# Editing a nanobody against a Caulobacter output domain protein

An aspartate set between a leucine and a valine on a β-strand marked the site on the target, a halobacterial output domain-containing protein from an unclassified Caulobacter. The starting nanobody approached it with CDR1 and CDR2, while CDR3 ran along another strand.

Target sequence, possibly a single domain: MTIKTIVARAELETPPLTAGNLLRRLAGRPLKTRPTLHEAEAVVRHNAGPEPRLTLSVEGFTVVVDTPAVDGCDCEVLDVNLKSSTPR

Starting nanobody: QVQLQESGGGLVQAGGSLRLSCAASGNTFRIINSGWYRQAPGKEREFVASISRGGNTYYADSVKGRFTISRDNAKNTVYLQMNSLKPEDTAVYYCAVFAYVGDSSRTLKRYWGQGTQVTVSS

Backbone model:
Amino acid sequence: MTIKTIVARAELETPPLTAGNLLRRLAGRPLKTRPTLHEAEAVVRHNAGPEPRLTLSVEGFTVVVDTPAVDGCDCEVLDVNLKSSTPR
Amino acid sequence: QVQLQESGGGLVQAGGSLRLSCAASGNTFRIINSGWYRQAPGKEREFVASISRGGNTYYADSVKGRFTISRDNAKNTVYLQMNSLKPEDTAVYYCAVFAYVGDSSRTLKRYWGQGTQVTVSS
Repeated sequence: MTIKTIVARAELETPPLTAGNLLRRLAGRPLKTRPTLHEAEAVVRHNAGPEPRLTLSVEGFTVVVDTPAVDGCDCEVLDVNLKSSTPR
Repeated sequence: QVQLQESGGGLVQAGGSLRLSCAASGNTFRIINSGWYRQAPGKEREFVASISRGGNTYYADSVKGRFTISRDNAKNTVYLQMNSLKPEDTAVYYCAVFAYVGDSSRTLKRYWGQGTQVTVSS
């Protein structure tokens, strides 16, 4: 059993939380997005199997952190922190 | 799905206190991290405070010593105690969580509340 800190970084088209996008969501229209750098840091208990890794994506207004416990990874996510910044 | 409901916002004079609450509800979810963010008019949303499943807390420098995050796991509720409020704390405060939802243990999603207005008058 090992406690590990793993980090993933991705630049993703991310809809900002604006009045315009909220109205678009209510109307069922596509959201406007802008490139946004996301960095997720997770604390993981790795008991057995392949090394855990993080994959980042965006669903609606939310950042999704996929921690595929690849087949055979005995892993548990204990904490996650996310930083996001908009490039110029 | 996780639904977040904030409450406790309002108008307060500088130096005053408010306590925000964020109650999580929904089917089959487990929260890994809970936090508070804020967005002032004309500014981008900024991190305020978070609390991990293990109880570790994190604060933005601008609120350290004045704000305290805590939670009640039995109620799936996270709190933000705001003391010594300043006019620059005026913002819409949003609750956010990272949670597993449904039968999938592989995917954490961030869920946002609708926000609650905090206005601090001088």

All structures and outcomes were computed, not measured, with the effect of each sequence change judged from a model's rating of the predicted interface. Numbering is sequential along each chain and follows no antibody scheme. Every edit was in the binder.

## Trial 1: Arg106→Phe/Leu108→Asp

In CDR3, Arg106 paired backbones with target Thr67 and formed a salt bridge with target Asp71. Leu108 paired with target Val65 and rested on target Val80. The edits were predicted to diminish binding, so the starting design remained the baseline. No reliable pose emerged, perhaps because a carboxylate among valines is costly to desolvate, though removing the arginine could also have mattered.

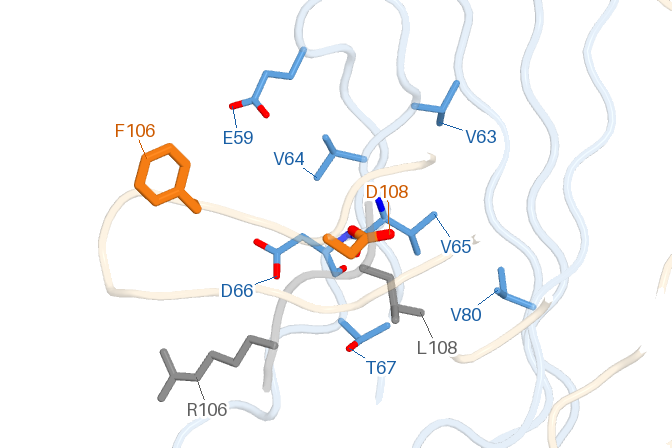
Arg106→Phe/Leu108→Asp overlaid on the baseline pose near target Val65, Thr67 and Val80, with old side chains gray, new ones orange and target residues blue. These views use one predicted model apiece and draw its polar contacts as dashes; a bond that most other predictions lack is treated as absent in the text.

## Trial 2: Ser50→Asp/Tyr100→Lys

Ser50 in CDR2 grazed target Asn81, and Tyr100 in CDR3 lay against target Val77. The modelled interaction got weaker. The variant could not be placed with certainty, but lysine probably covered a valine less well than an aromatic ring.

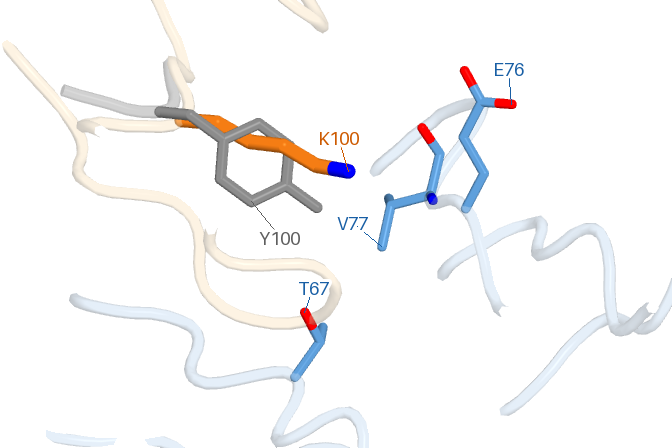
Tyr100→Lys overlaid on the baseline pose beside target Thr67, Glu76 and Val77.

## Trial 3: Asn33→Leu/Arg53→Tyr/Tyr100→Ser

Asn33 in CDR1 hydrogen-bonded to the target's Asp79 and Val80 backbone, Arg53 in CDR2 formed a salt bridge with target Glu76, and Tyr100 covered target Val77. By the model, this variant was less likely to bind. Its pose was unresolved; leucine's inability to form side-chain hydrogen bonds was one possible cause.

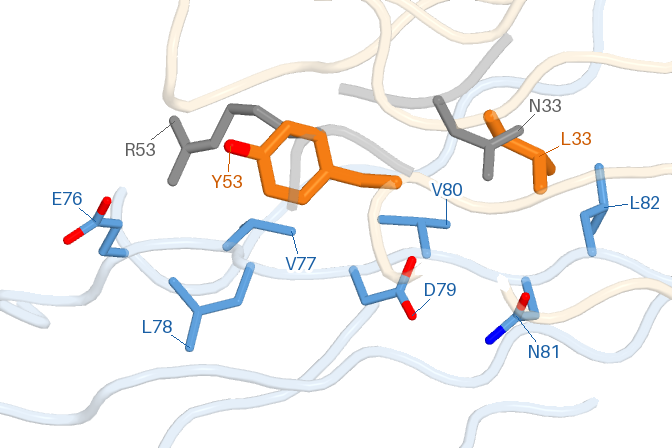
Arg53→Tyr and Asn33→Leu along target Glu76 to Leu82.

## Trial 4: Phe29→Ser/Leu108→Val/Arg110→Leu

Phe29 in CDR1 had no consistent contact, Leu108 met target Val65 and Val80, and the backbone of Arg110 in CDR3 bonded to target Thr62. Together the edits were predicted to boost binding greatly, and the variant became the baseline.

Leu110 paired backbones with target Val63, while Val108 kept its backbone bond and nestled among the target's Val65, Val77 and Val80. Framework Tyr37 gained a bond to the backbone of target Leu82, although salt bridges to target Glu76 and Asp71 disappeared. Longer strand pairing plausibly outweighed those losses, but no edit was tested alone.

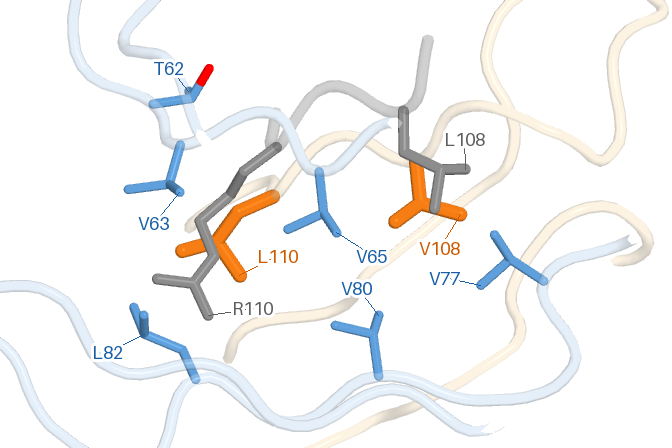
Leu108→Val/Arg110→Leu among target Val63, Val65, Val80 and Leu82.

## Trial 5: Phe98→Val/Arg106→Tyr/Leu110→Val

Phe98 in CDR3 lay across target Val80, Asn81 and Leu82. Arg106 contacted target Thr67, Ala69 and Cys73, and Leu110 paired with target Val63. The modelled interaction became much weaker, with no dependable pose. Two smaller side chains may have left the hydrophobic interface underfilled.

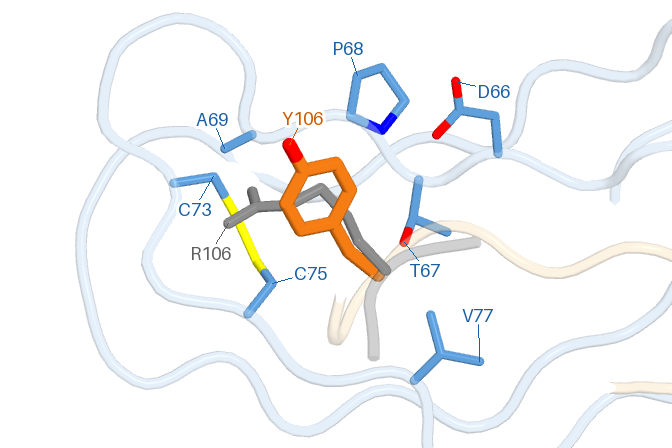
Arg106→Tyr near target Thr67, Ala69 and Cys73.

## Trial 6: Ile32→Lys/Tyr58→Phe/Phe98→Ile

Ile32 in CDR1 touched target Val77 and Asp79, Tyr58 in CDR2 skimmed a polar patch including target Glu41, and Phe98 covered target Val80 to Leu82. Predicted binding fell sharply. The model settled on no pose; loss of the Phe98 ring, shared with trial 5, was a suspect.

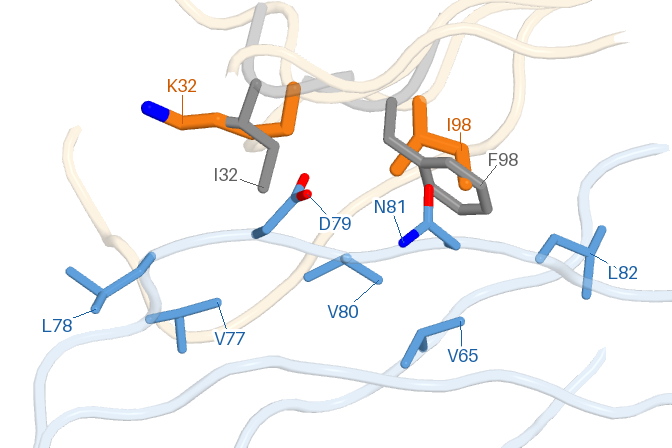
Phe98→Ile and Ile32→Lys facing target Val65 and Val77 to Leu82.

## Trial 7: Tyr58→Lys/Val108→Leu

Tyr58 only brushed the target's Glu41, Asp79, Asn81 and Lys83, while Val108 sat among its Val65, Val77 and Val80. This variant was more likely to bind, by the model, and both edits were carried forward.

Lys58 formed a salt bridge with target Glu41, and the restored Leu108 pressed against target Thr67 and Val80. Leu110 now reached target Leu82 and framework Trp112 bonded to target Thr62, while Asn33 lost a hydrogen bond and Tyr100 loosened from target Val77. Trading a glancing contact for a charge pair likely helped, possibly along with the repacking.

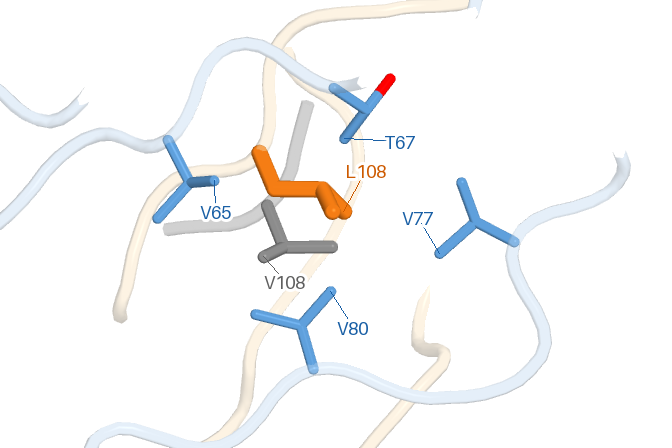
Val108→Leu beside target Val65, Thr67, Val77 and Val80.

## Trial 8: Asn33→Tyr/Lys109→Phe

Asn33 bonded to target Asp79 and touched target Val80. Lys109 in CDR3 paired its charge with target Glu59 and leaned on target Thr62. The edits were predicted to diminish binding severely. No trustworthy pose resulted, but phenylalanine could not keep the salt bridge, and tyrosine may have been too bulky.

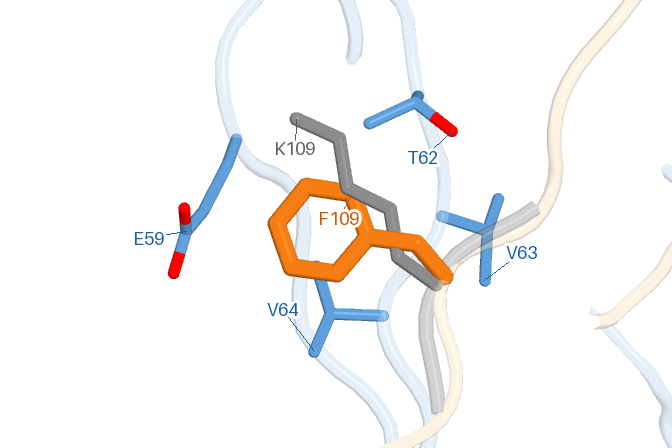
Lys109→Phe near target Glu59, Thr62 and Val64.

## Trial 9: Ser50→Gly/Ser52→Arg

In CDR2, Ser50 hydrogen-bonded to target Asn81 and Ser52 sat against target Asp79. The model made binding far less likely. Gly50 lost its contact, Arg52 lay on target Leu78 and Asp79 without a salt bridge, and Trp112 lost its bond to target Thr62. Small hydroxyl side chains seemed to fit this strand better.

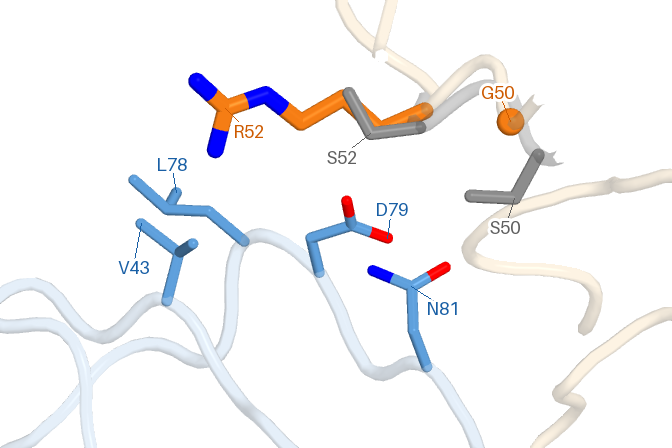
Ser50→Gly/Ser52→Arg opposite target Leu78, Asp79 and Asn81.

## Trial 10: Asn33→Asp/Lys58→Tyr/Leu110→Arg

Asn33 bonded to target Asp79, Lys58 paired with target Glu41, and Leu110 met target Thr62, Val63 and Leu82. A much weaker modelled interaction followed, with the placement uncertain. Asp33 probably repelled target Asp79, and the other edits reversed parts of the earlier gains.

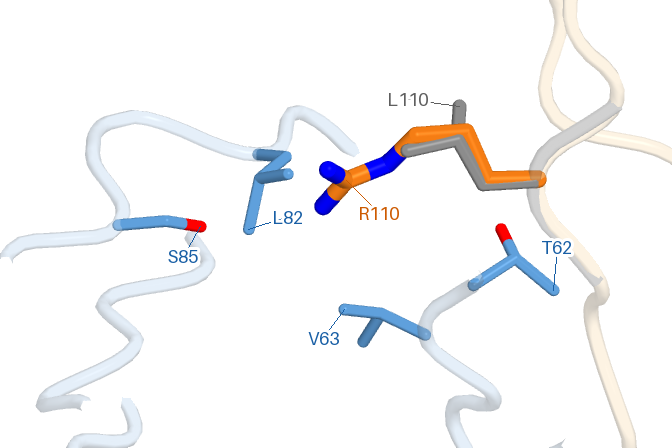
Leu110→Arg overlaid on the baseline pose near target Thr62, Val63 and Leu82.

## Trial 11: Val101→Ala/Leu110→Gln

Val101 in CDR3 had no stable target partner, whereas Leu110 bonded through its backbone to target Thr62 and Val63 and packed against target Leu82. Predicted binding dropped steeply. Ala101 also lacked a partner, Gln110 merely grazed those residues, and Tyr37 and Trp112 lost their hydrogen bonds. A polar amide beside target Leu82 was the likelier cause, though it was not isolated.

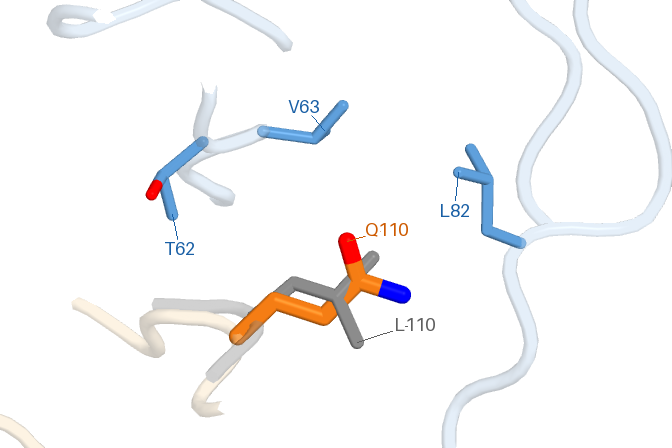
Leu110→Gln beside target Thr62, Val63 and Leu82.

## Trial 12: Lys58→Asn/Leu108→Phe

Lys58 held the salt bridge to target Glu41, and Leu108 lay against target Thr67 and Val80. The modelled interaction weakened. Asn58 scarcely reached target Asn81, while Phe108 kept leucine's contacts and added target Val77. The ring appeared to fit, which pointed toward the missing salt bridge.

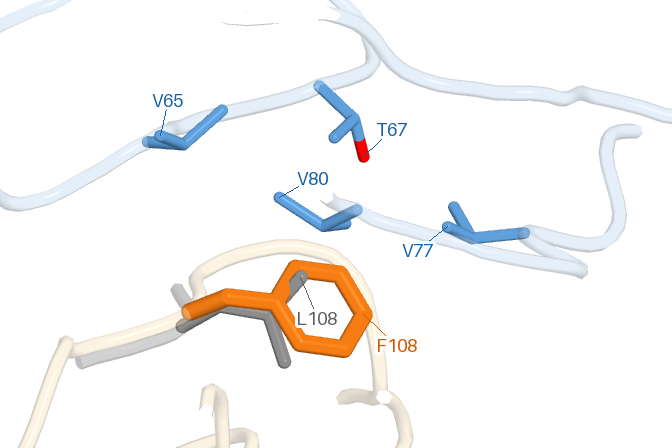
Leu108→Phe among target Val65, Thr67, Val77 and Val80.

## Trial 13: Phe98→Leu/Tyr100→Trp/Leu108→Gly

Phe98 covered target Val65 and Val80 to Leu82, Tyr100 brushed target Val77, and Leu108 touched target Thr67 and Val80. By the model, the variant was far less likely to bind. It had no well-defined pose. Glycine presumably left a cavity and loosened the paired strand, compounding the loss of the Phe98 ring.

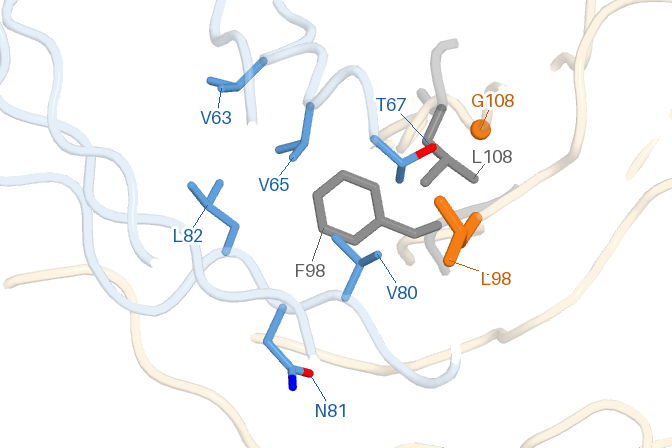
Phe98→Leu and Leu108→Gly over target Val65, Val80 and Leu82.

## Trial 14: Lys58→Asn/Leu108→Ile

In the baseline, Lys58 engaged target Glu41, and Leu108 met target Val65, Thr67 and Val80. These edits were predicted to diminish binding greatly. The salt bridge vanished, and Ile108 kept its backbone bond but packed only against target Val77. Phe98 also lost contact with target Val65. Since trial 12 shared Asn58 and lost less, isoleucine apparently fitted worse than phenylalanine, perhaps because of its shorter, β-branched shape.

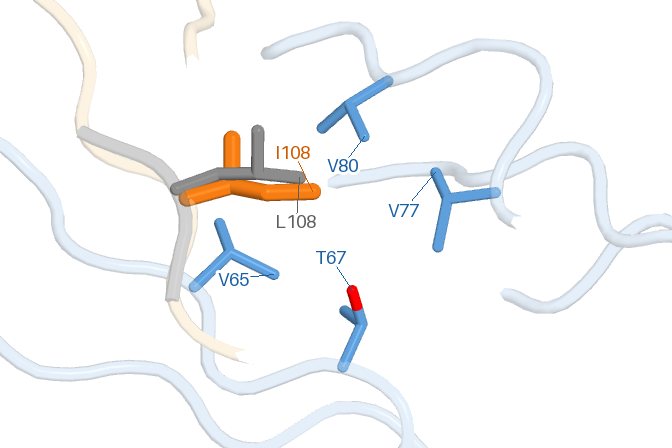
Leu108→Ile near target Val65, Thr67, Val77 and Val80.

## Trial 15: Ser50→Gln/Tyr100→Ile/Leu108→Gly

Ser50 bonded to target Asn81, Tyr100 skimmed target Val77, and Leu108 filled the space by target Thr67 and Val80. The modelled interaction was far weaker, and no pose was convincing. As in trial 13, removing the Leu108 side chain was a plausible contributor.

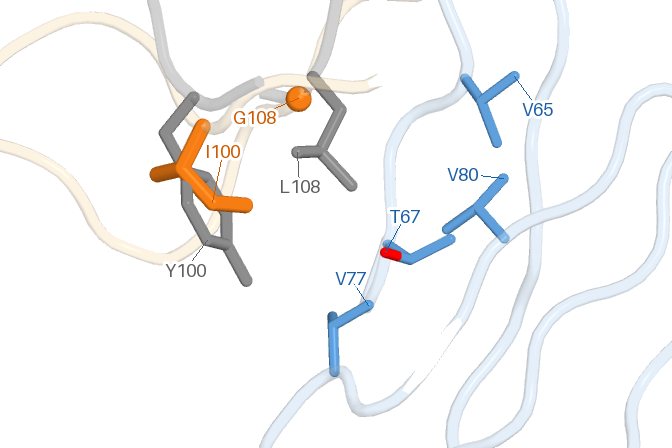
Leu108→Gly and Tyr100→Ile by target Thr67, Val77 and Val80.

## Trial 16: Ser52→Lys/Leu108→Trp

Ser52 abutted target Asp79, and Leu108 rested on target Thr67 and Val80. Binding became much less likely in the model. Without a reliable pose the cause stayed open, though either larger residue could have crowded the interface.

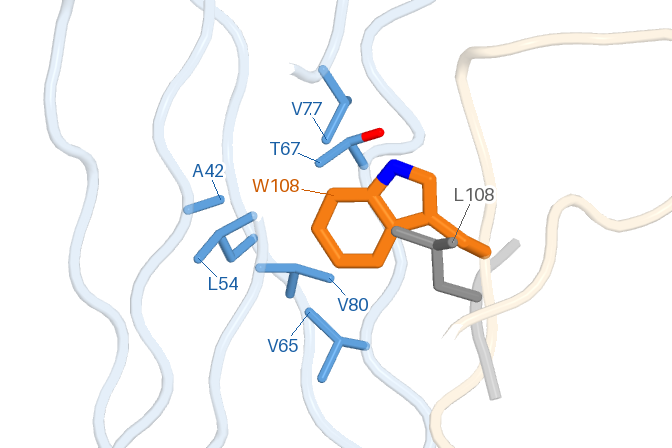
Leu108→Trp near target Leu54, Val65, Val77 and Val80.

## Trial 17: Ser50→Tyr/Ser52→Arg

The two serines met target Asn81 and Asp79, respectively. Replacing them was predicted to diminish binding sharply. Yet Tyr50 touched both residues and hydrogen-bonded to target Asp79, with which Arg52 formed a salt bridge. These favorable-looking contacts did not explain the result.

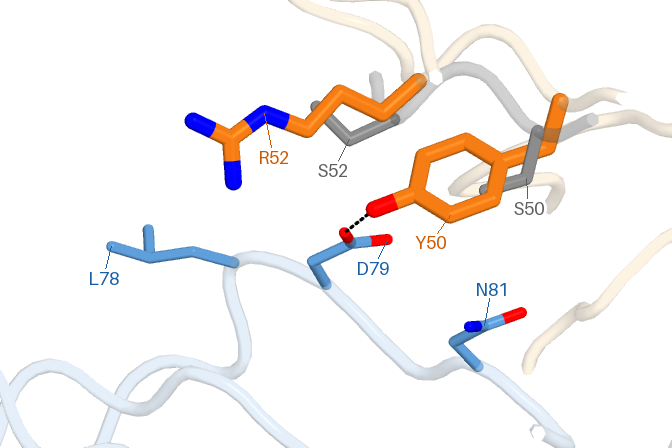
Ser50→Tyr/Ser52→Arg facing target Leu78, Asp79 and Asn81.

## Trial 18: Leu108→Val/Leu110→Gln

Both leucines paired with the target's strand, Leu108 also touching target Thr67 and Val80, and Leu110 target Leu82. The modelled interaction got much weaker. Val108 retained only its backbone bond, and Gln110 made little contact. Valine had packed well alongside Leu110 in trial 4, so glutamine was the stronger suspect.

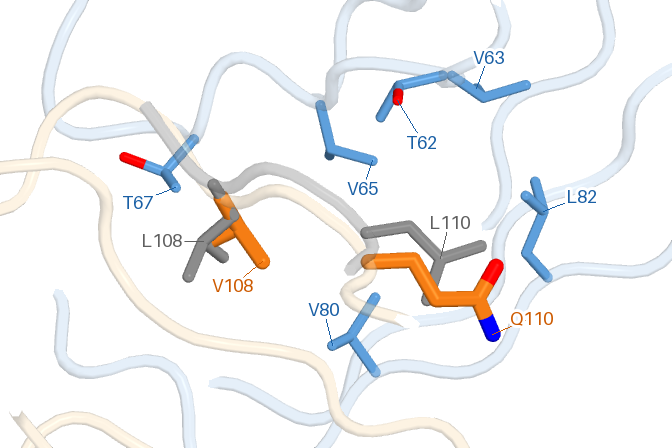
Leu108→Val/Leu110→Gln along target Val63, Val65, Val80 and Leu82.

## The final design: Phe29→Ser/Tyr58→Lys/Arg110→Leu

The trial 7 design was the overall best and, by the model, far more likely to bind than the start. Its interface was predicted with confidence.

Final sequence: QVQLQESGGGLVQAGGSLRLSCAASGNTSRIINSGWYRQAPGKEREFVASISRGGNTKYADSVKGRFTISRDNAKNTVYLQMNSLKPEDTAVYYCAVFAYVGDSSRTLKLYWGQGTQVTVSS

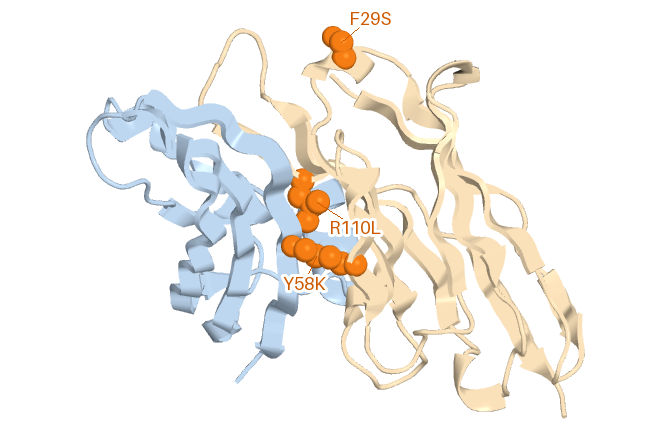
The final complex, with the target pale blue, the binder pale orange and the side chains changed by Phe29→Ser/Tyr58→Lys/Arg110→Leu as orange spheres.

## What this target wants from a binder

The predictions favored a CDR3 whose backbone at positions 106, 108 and 110 paired with target Thr67, Val65 and Val63, with hydrophobic side chains covering target Val80 and Leu82. The best combination was Phe98, Leu108 and Leu110. Around that core, they favored lysines at binder positions 58 and 109, opposite target Glu41 and Glu59, and the small polar Asn33, Ser50 and Ser52 facing target Asp79 and Asn81.

Because edits came in groups, the cautions remain inferences. The predictions disfavored binders with a smaller residue at 98, a polar or charged one at 110, bulky ones at 33, 50 or 52, or glycine, aspartate, isoleucine or tryptophan at 108.